Designing a nanobody against ComFB

The target is ComFB, a late competence development protein from Bacillota. The site considered here is a mostly helical surface, where hydrophobic side chains lie among charged ones.

The target sequence is: MIKNYMEILVDEVFNELKGSNEICKDIVCKHDIKAIALNNLPPVYFKYNSTDGEKKAFLLDRQRRISVLAKVAEAADLVCSSCTKNSK

The binder is a nanobody, a single antibody domain with binding loops CDR1, CDR2 and CDR3, and it starts as: EVQLVESGGGLVQAGGSLRLSCAASGFTVSSYSMGWYRQAPGKQRVVVASILSDTMIEYANSVKGRFTISRDNAKNTVYLQMNSLKPEDTAVYYCARHRYAGGRREYSWGQGTQVTVSS

This is the structural model for those sequences.
């Protein structure tokens, strides 16, 4: 099955970030943050014959993770003010 | 025109199962964040489950392990499989599409379907 590996990376980075008290944790807010981040990052698919090593190298690349973190954090800043006001 | 039509609600004994369906028209369910919400009498509507993609699914803690959200893109339909039902699950269940646009969350709601779980 063809999979966008940027989804995996965004999910991992989001989970690392949510340990901060700055991120709203409501499940709808989580999805909005991830969706906005994904829309501002290039999708990445691997060819049929790509190795597990190539996939792991993509996910572990420190500079890519920092770039993804920046997009996730920007999305969180945008979304979390809306989440605190949704109930009222 | 966006429409969401829920079905599959009813009366069920505790421990039983129900499958809710949400037929969508006017948009493609795979292009949006879809969710199930519920509202018990006198309480606020709260999210139960949300699906952004086949690998990005979230559940409220109270339903994890018992409820499963899924979608059938060919039928443009979202489902909620509810197992091991408890009286606390009694509520009107709503299907929703949401998106984040213009700095706020925008919702399209269905009419709701009643789920009643008897002890």
């Amino acid at each position: 099955m063809i999979k966008n590996y940027m989804e995996i990376l965004v999910d991992e980075v989001f989970n690392e970030l949510k340990g901060s008290n700055e991120i709203c944790k409501d499940i709808v807010c989580k999805h909005d943050i991830k969706a906005i981040a994904l829309n501002n990052l290039p999708p990445v698919y691997f060819k049929y014959n790509s190795t597990d090593g190539e996939k792991k190298a993509f996910l572990l690349d420190r500079q890519r993770r920092i770039s993804v973190l920046a997009k996730v954090a920007e999305a969180a800043d945008l979304v979390c003010s809306s989440c605190t006001k949704n109930s009222k | 025109e966006v429409q969401l039509v829920e079905s599959g609600g009813g009366l069920v004994q505790a421990g039983g199962s129900l499958r809710l369906s949400c037929a969508a028209s006017g948009f493609t369910v795979s292009s949006y964040s879809m969710g199930w919400y519920r509202q018990a009498p006198g309480k606020q509507r709260v999210v139960v489950a949300s699906i952004l993609s086949d690998t990005m699914i979230e559940y409220a803690n109270s339903v994890k392990g018992r409820f499963t959200i899924s979608r059938d893109n060919a039928k443009n339909t979202v489902y909620l499989q509810m197992n091991s039902l408890k009286p606390e699950d009694t509520a009107v269940y709503y299907c929703a599409r949401h998106r984040y646009a213009g700095g706020r969350r925008e919702y399209s709601w269905g009419q709701g379907t009643q789920v009643t779980v008897s002890s």

Every structure and every effect on binding described here comes from computation, not experiment. Residues are numbered sequentially along each chain, without an antibody numbering scheme. Each design is made from, and compared with, the best one so far, called the parent.

In the starting model, CDR2 lies against the target around Glu7, His31 and Lys34, while CDR3 reaches Asp32, Ile36 and the stretch from Leu78 to Ser82. The binder's framework also takes part, with Tyr37 and Val47 resting on target Val28.

We begin with Ser33 to Arg, in CDR1. Here is what it does to this binder: it lowers predicted affinity. Ser33 only grazes target His31, and with arginine the binder cannot be placed reliably, so there are no new contacts to read. A long, charged side chain may be hard to accommodate here. The parent stays.

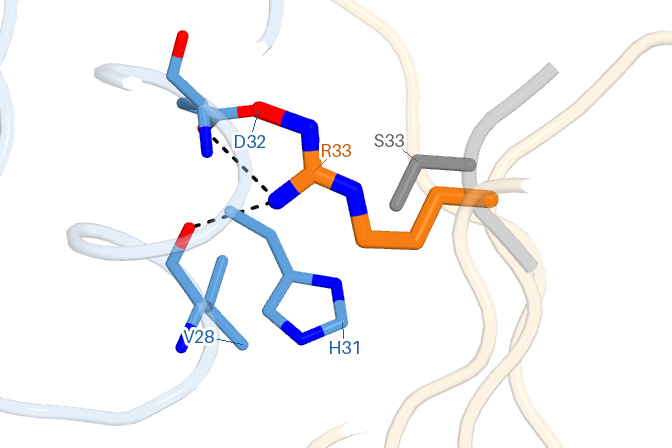
Ser33 to Arg near target Val28, His31 and Asp32, with the old side chain gray, the new one orange and target residues blue, as in all the close-ups. The close-ups each come from a single predicted structure, whose polar contacts are dashed; the text follows the consensus of the predictions, so the two can differ.

Incorporating Arg105 to Asp, in CDR3, is expected to reduce affinity. Arg105 lies against target Val28 and forms a salt bridge with target Asp32. The variant has no dependable pose, but the likely trouble is that an attraction between opposite charges becomes a repulsion between two acids. Arg105 is kept.

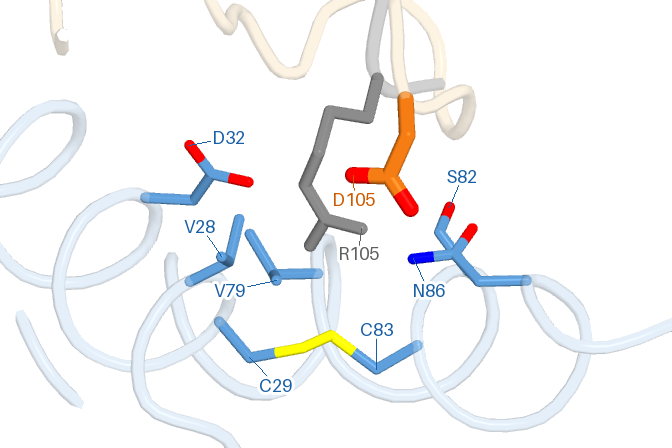
Arg105 to Asp, laid onto the parent's pose, with target residues including Val28, Asp32 and Ser82.

With Leu52 to Ile in CDR2 and His98 to Lys in CDR3, predicted binding comes out weaker than for the parent. Leu52 contacts target His31 and Ala35, while His98 touches target Val28 and hydrogen bonds to Asp32. The new complex is too uncertain to inspect, and this design alone cannot divide the blame. Both changes are dropped.

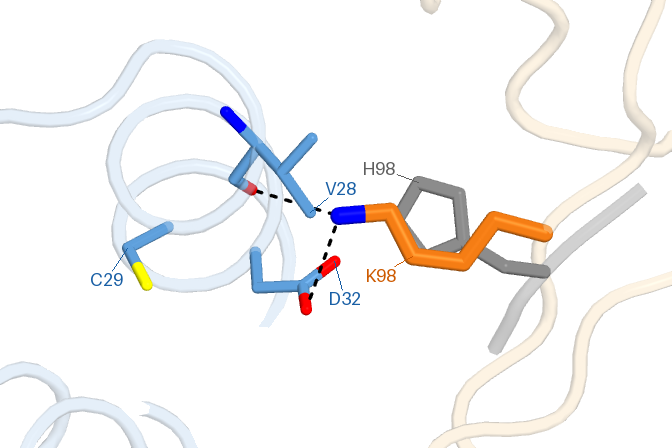
His98 to Lys, with target Val28, Cys29 and Asp32.

Next come Ile57 to Trp in CDR2 and Arg104 to Asp in CDR3: modelled binding is down against the parent. Ile57 only brushes target His31, Arg104 has no lasting partner, and the variant finds no clear placement, so contacts do not explain the loss. Neither change is kept.

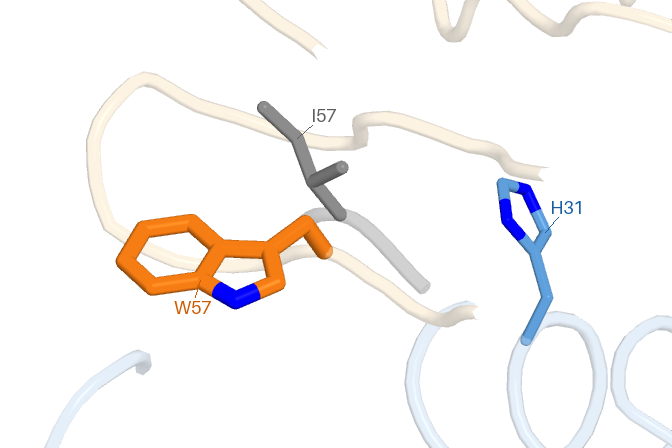
Ile57 to Trp, beside target His31.

Now take Tyr100 to Phe with Arg104 to Ser, both in CDR3. The computed verdict is a large gain. Tyr100 sits against target Asp32, Ile36, Leu78, Val79 and Ser82, hydrogen bonding to Ser82 and the backbone of Leu78. Phenylalanine keeps that packing and gives up the bonds, while position 104 makes no steady contact before or after.

A plain aromatic ring suits such a largely hydrophobic patch, and a hydroxyl's bonds may only repay the cost of taking it out of water. Still, the contacts do not account for the size of the gain, and neither change can be credited alone. This design, with both changes, becomes the parent.

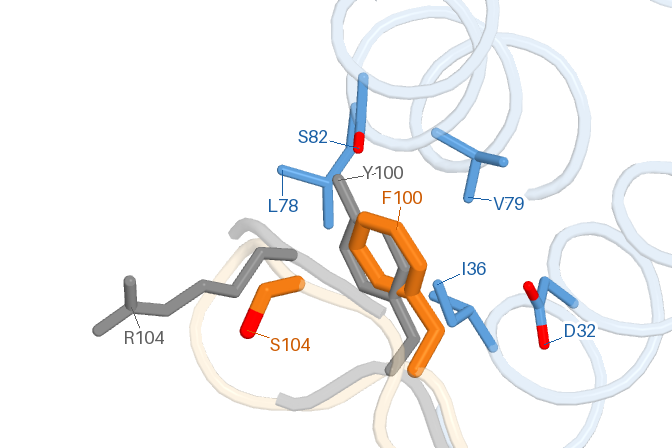
Tyr100 to Phe and Arg104 to Ser, with target Asp32, Ile36, Leu78, Val79 and Ser82.

If Ser50 to Thr in CDR2 and Arg99 to Lys in CDR3 go ahead, the parent is predicted to remain the better binder. Threonine keeps serine's hydrogen bond to target His31 and adds packing there, while lysine loses arginine's faint touch on target Asp32. Elsewhere, binder Ser33 gains contact with His31 and binder Gly103 bonds to Ser82, but binder Leu52, Glu58 and His98 lose their packing on target Lys34, His31 and Val28, respectively. Even conservative changes seem able to shift the wider fit, and these are set aside.

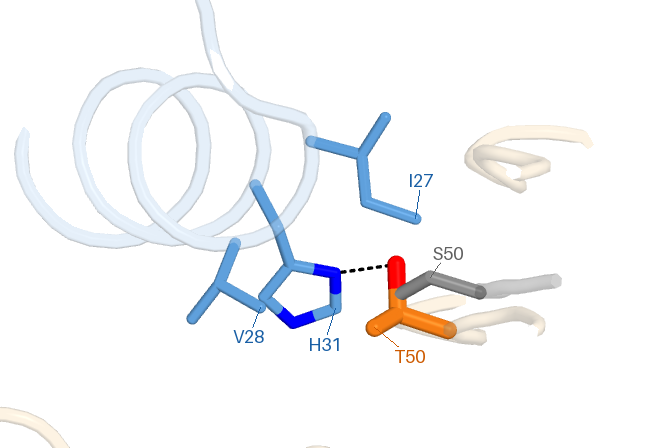
Ser50 to Thr, with target Ile27, Val28 and His31.

Here is what His98 to Asn does to the binder: it sharply lowers predicted affinity. Histidine packs against target Val28 and hydrogen bonds to Asp32, whereas the smaller asparagine hardly reaches either. A new backbone bond from binder Gly103 to target Ser82 does not compensate. Polarity alone appears insufficient here, and His98 stays.

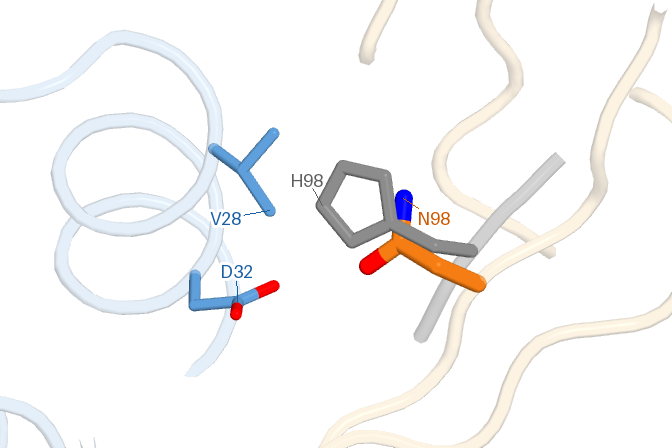
His98 to Asn, with target Val28 and Asp32.

Incorporating His98 to Lys by itself is expected to reduce affinity greatly. Lysine could in principle pair with target Asp32, yet no trustworthy pose emerges. Taken with asparagine, this suggests that the position depends on the shape and hydrogen bonding geometry of the histidine ring, which a flexible positive charge cannot replace. The parent is unchanged.

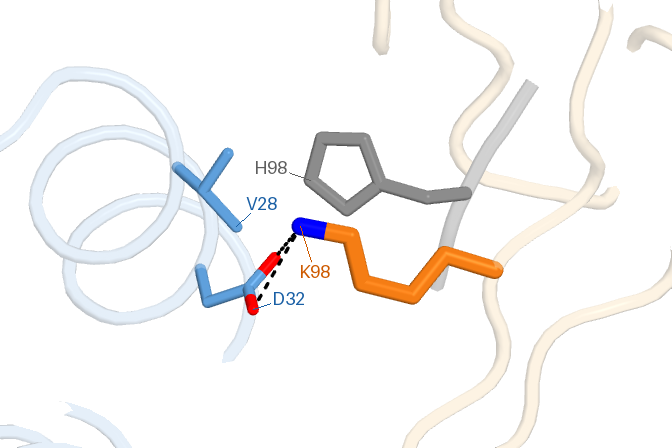
His98 to Lys, with target Val28 and Asp32.

With Met56 to Asn in CDR2 and Phe100 to Ile in CDR3, modelled binding comes out far weaker than for the parent. Met56 stretches across target Glu7, Asp11, Lys34 and Leu38, and its backbone bonds to His31. The variant's placement is uncertain, but short, polar asparagine probably cannot cover that surface, and isoleucine may fit the patch around target Ile36 and Val79 less well than a ring. Either could be responsible, and both are discarded.

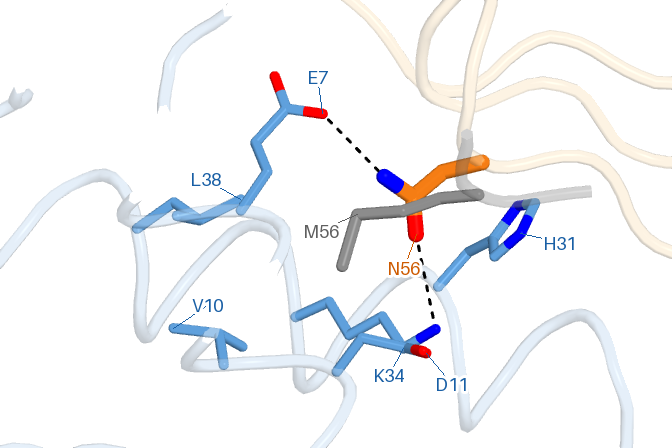
Met56 to Asn, with target Glu7, Val10, Asp11, His31, Lys34 and Leu38.

Consider Gly103 to Leu, in the binder's CDR3: predicted binding is far down against the parent. Gly103 only skims target Ser82, and the variant yields no reliable contacts. Glycine takes little room and allows backbone angles that other residues resist, so leucine may crowd the interface or distort the loop. Glycine is retained.

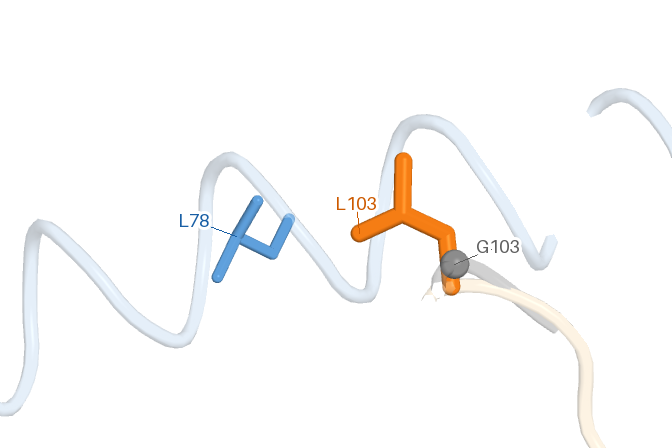
Gly103 to Leu, near target Leu78.

For Leu52 to Gln, in CDR2, the computed verdict is a large loss. In the parent, Leu52 nestles against target His31, Lys34 and Ala35. No convincing pose results with glutamine, perhaps because its amide would be buried without a good hydrogen bonding partner. Leucine stays.

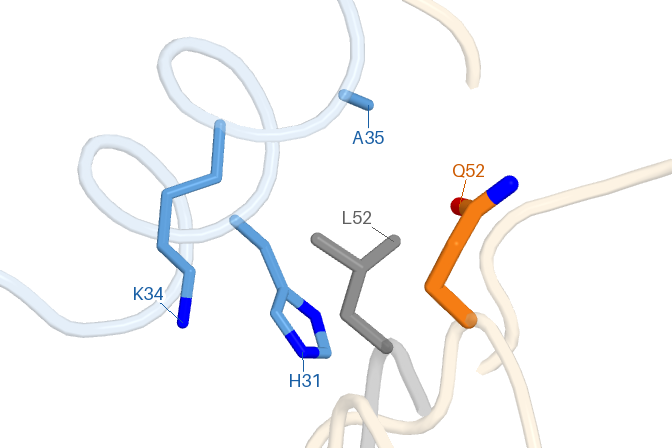
Leu52 to Gln, with target His31, Lys34 and Ala35.

If Ser33 to Ile goes ahead in CDR1, the parent is predicted to be outperformed. Where serine scarcely reaches target His31, isoleucine packs against both His31 and Asp32. Binder Thr55 also gains a hydrogen bond to target Lys3, although binder His98 loses its packing on Val28. Since arginine fares worse here, the benefit probably comes from filling a small space with a compact, nonpolar group. This design becomes the parent.

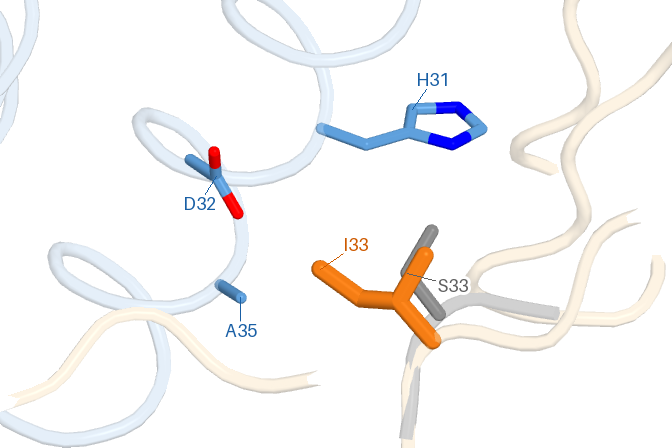
Ser33 to Ile, with target His31, Asp32 and Ala35.

Here is what Asp54 to Glu in CDR2 and Ser104 to Arg in CDR3 do together: they leave predicted affinity about unchanged. Asp54 has no regular partner, and the longer glutamate reaches target Met1, but the bond from binder Thr55 to target Lys3 disappears. Position 104 again makes no steady contact. These small shifts may cancel, and the parent stands.

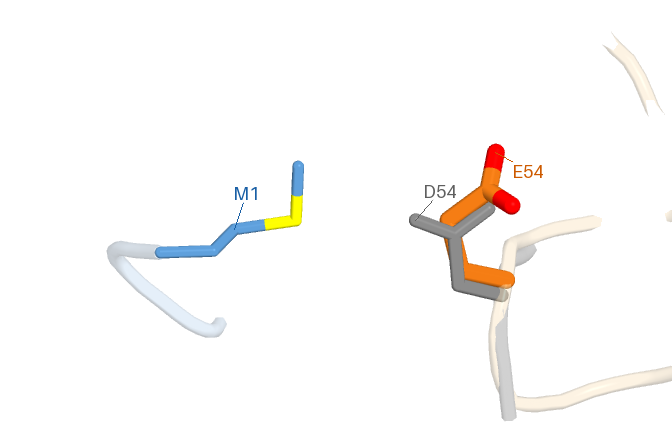
Asp54 to Glu, with target Met1.

Incorporating Ser53 to Tyr in CDR2 and Phe100 to Ser in CDR3 is expected to cut affinity severely. Ser53 hydrogen bonds to target Glu7, and Phe100 covers the patch around target Ile36, Leu78 and Val79. Without a secure pose, we can only infer that tyrosine is too bulky for the first role, serine too small for the second, or both. Neither is carried forward.

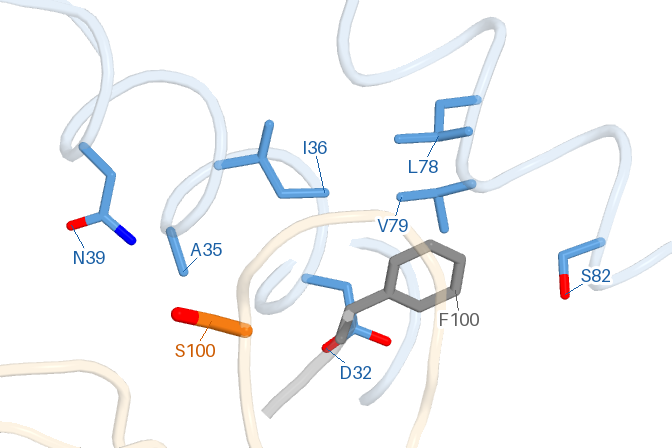
Phe100 to Ser, laid onto the parent's pose, with target residues including Ile36, Leu78 and Val79.

With Ser50 to Gln and Ile57 to Asn, both in CDR2, computed binding comes out much weaker than for the parent. Ser50 hydrogen bonds to target His31, which Ile57 lightly touches. The variant cannot be positioned with confidence. Both designs that enlarge residue 50 lose ground, which hints at limited room, though each carries a second change. The parent is kept.

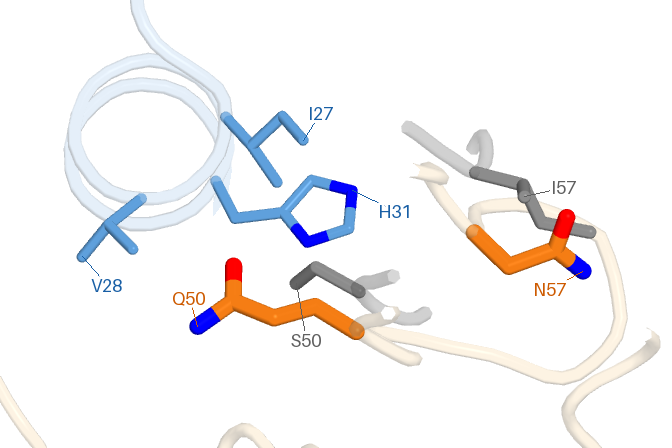
Ser50 to Gln and Ile57 to Asn, with target Ile27, Val28 and His31.

Now put Asp54 to Glu and Phe100 to Tyr on the binder: predicted binding is roughly flat against the parent, which stays. Tyrosine keeps the ring's packing and restores the hydrogen bonds to target Leu78 and Ser82. Glu54 finds no stable partner, and binder Thr55 loses its bond to target Lys3. Added hydrogen bonds, then, need not improve a design. Notice also that each half of the earlier pair at 100 and 104 has been reversed, alongside Glu54, at little cost, so the source of that gain remains unresolved.

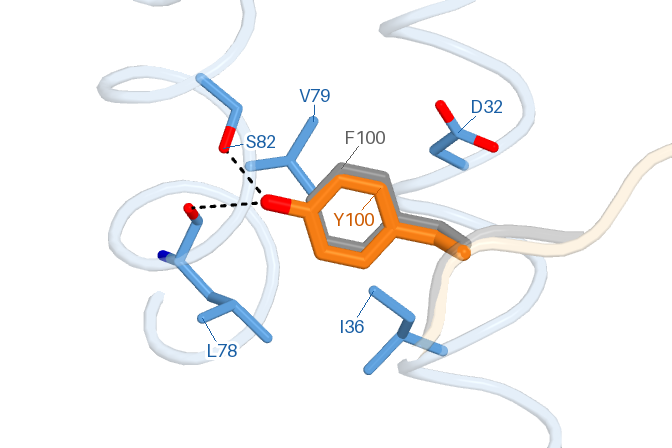
Phe100 to Tyr, with target Asp32, Ile36, Leu78, Val79 and Ser82.

The best design overall carries Ser33 to Ile, Tyr100 to Phe and Arg104 to Ser. It is predicted to bind far better than the start, with moderate confidence in the modelled interface. Its sequence is: EVQLVESGGGLVQAGGSLRLSCAASGFTVSSYIMGWYRQAPGKQRVVVASILSDTMIEYANSVKGRFTISRDNAKNTVYLQMNSLKPEDTAVYYCARHRFAGGSREYSWGQGTQVTVSS

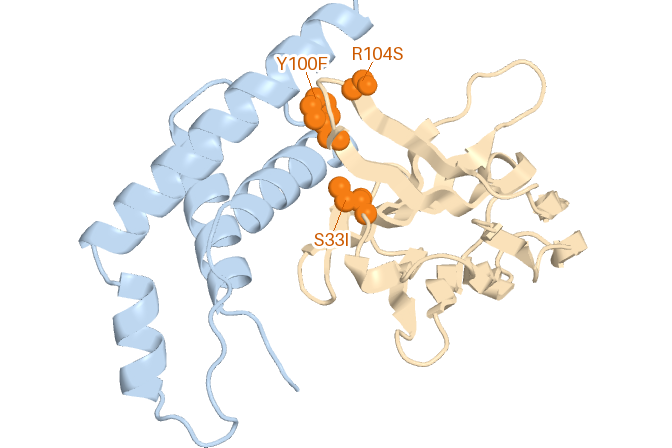
The whole final complex, with the target pale blue, the binder pale orange and the side chains that differ from the start as orange spheres.

What does this target want from a binder? In CDR3, the predictions favor an aromatic ring at 100, either Phe or Tyr, against target Ile36, Leu78 and Val79, together with His98 and Arg105 as partners for target Asp32. Around target His31, they favor nonpolar Ile33 and Leu52 and probably a small hydrogen bonding residue at 50. Binder Met56 spreads over the neighboring surface, Ser53 and Thr55 bond to target Glu7 and Lys3, Glu58 pairs with target Lys30, and framework Val47 covers target Ile27 and Val28, although no design isolates these contributions.

The predictions argue against arginine at 33, glutamine at 52, asparagine or lysine at 98, leucine in place of Gly103 and an acid at 105. Less certainly, because the changes come in pairs, they also disfavor shortening Met56, replacing Ile57, enlarging Ser50 or Ser53, and removing the ring at 100.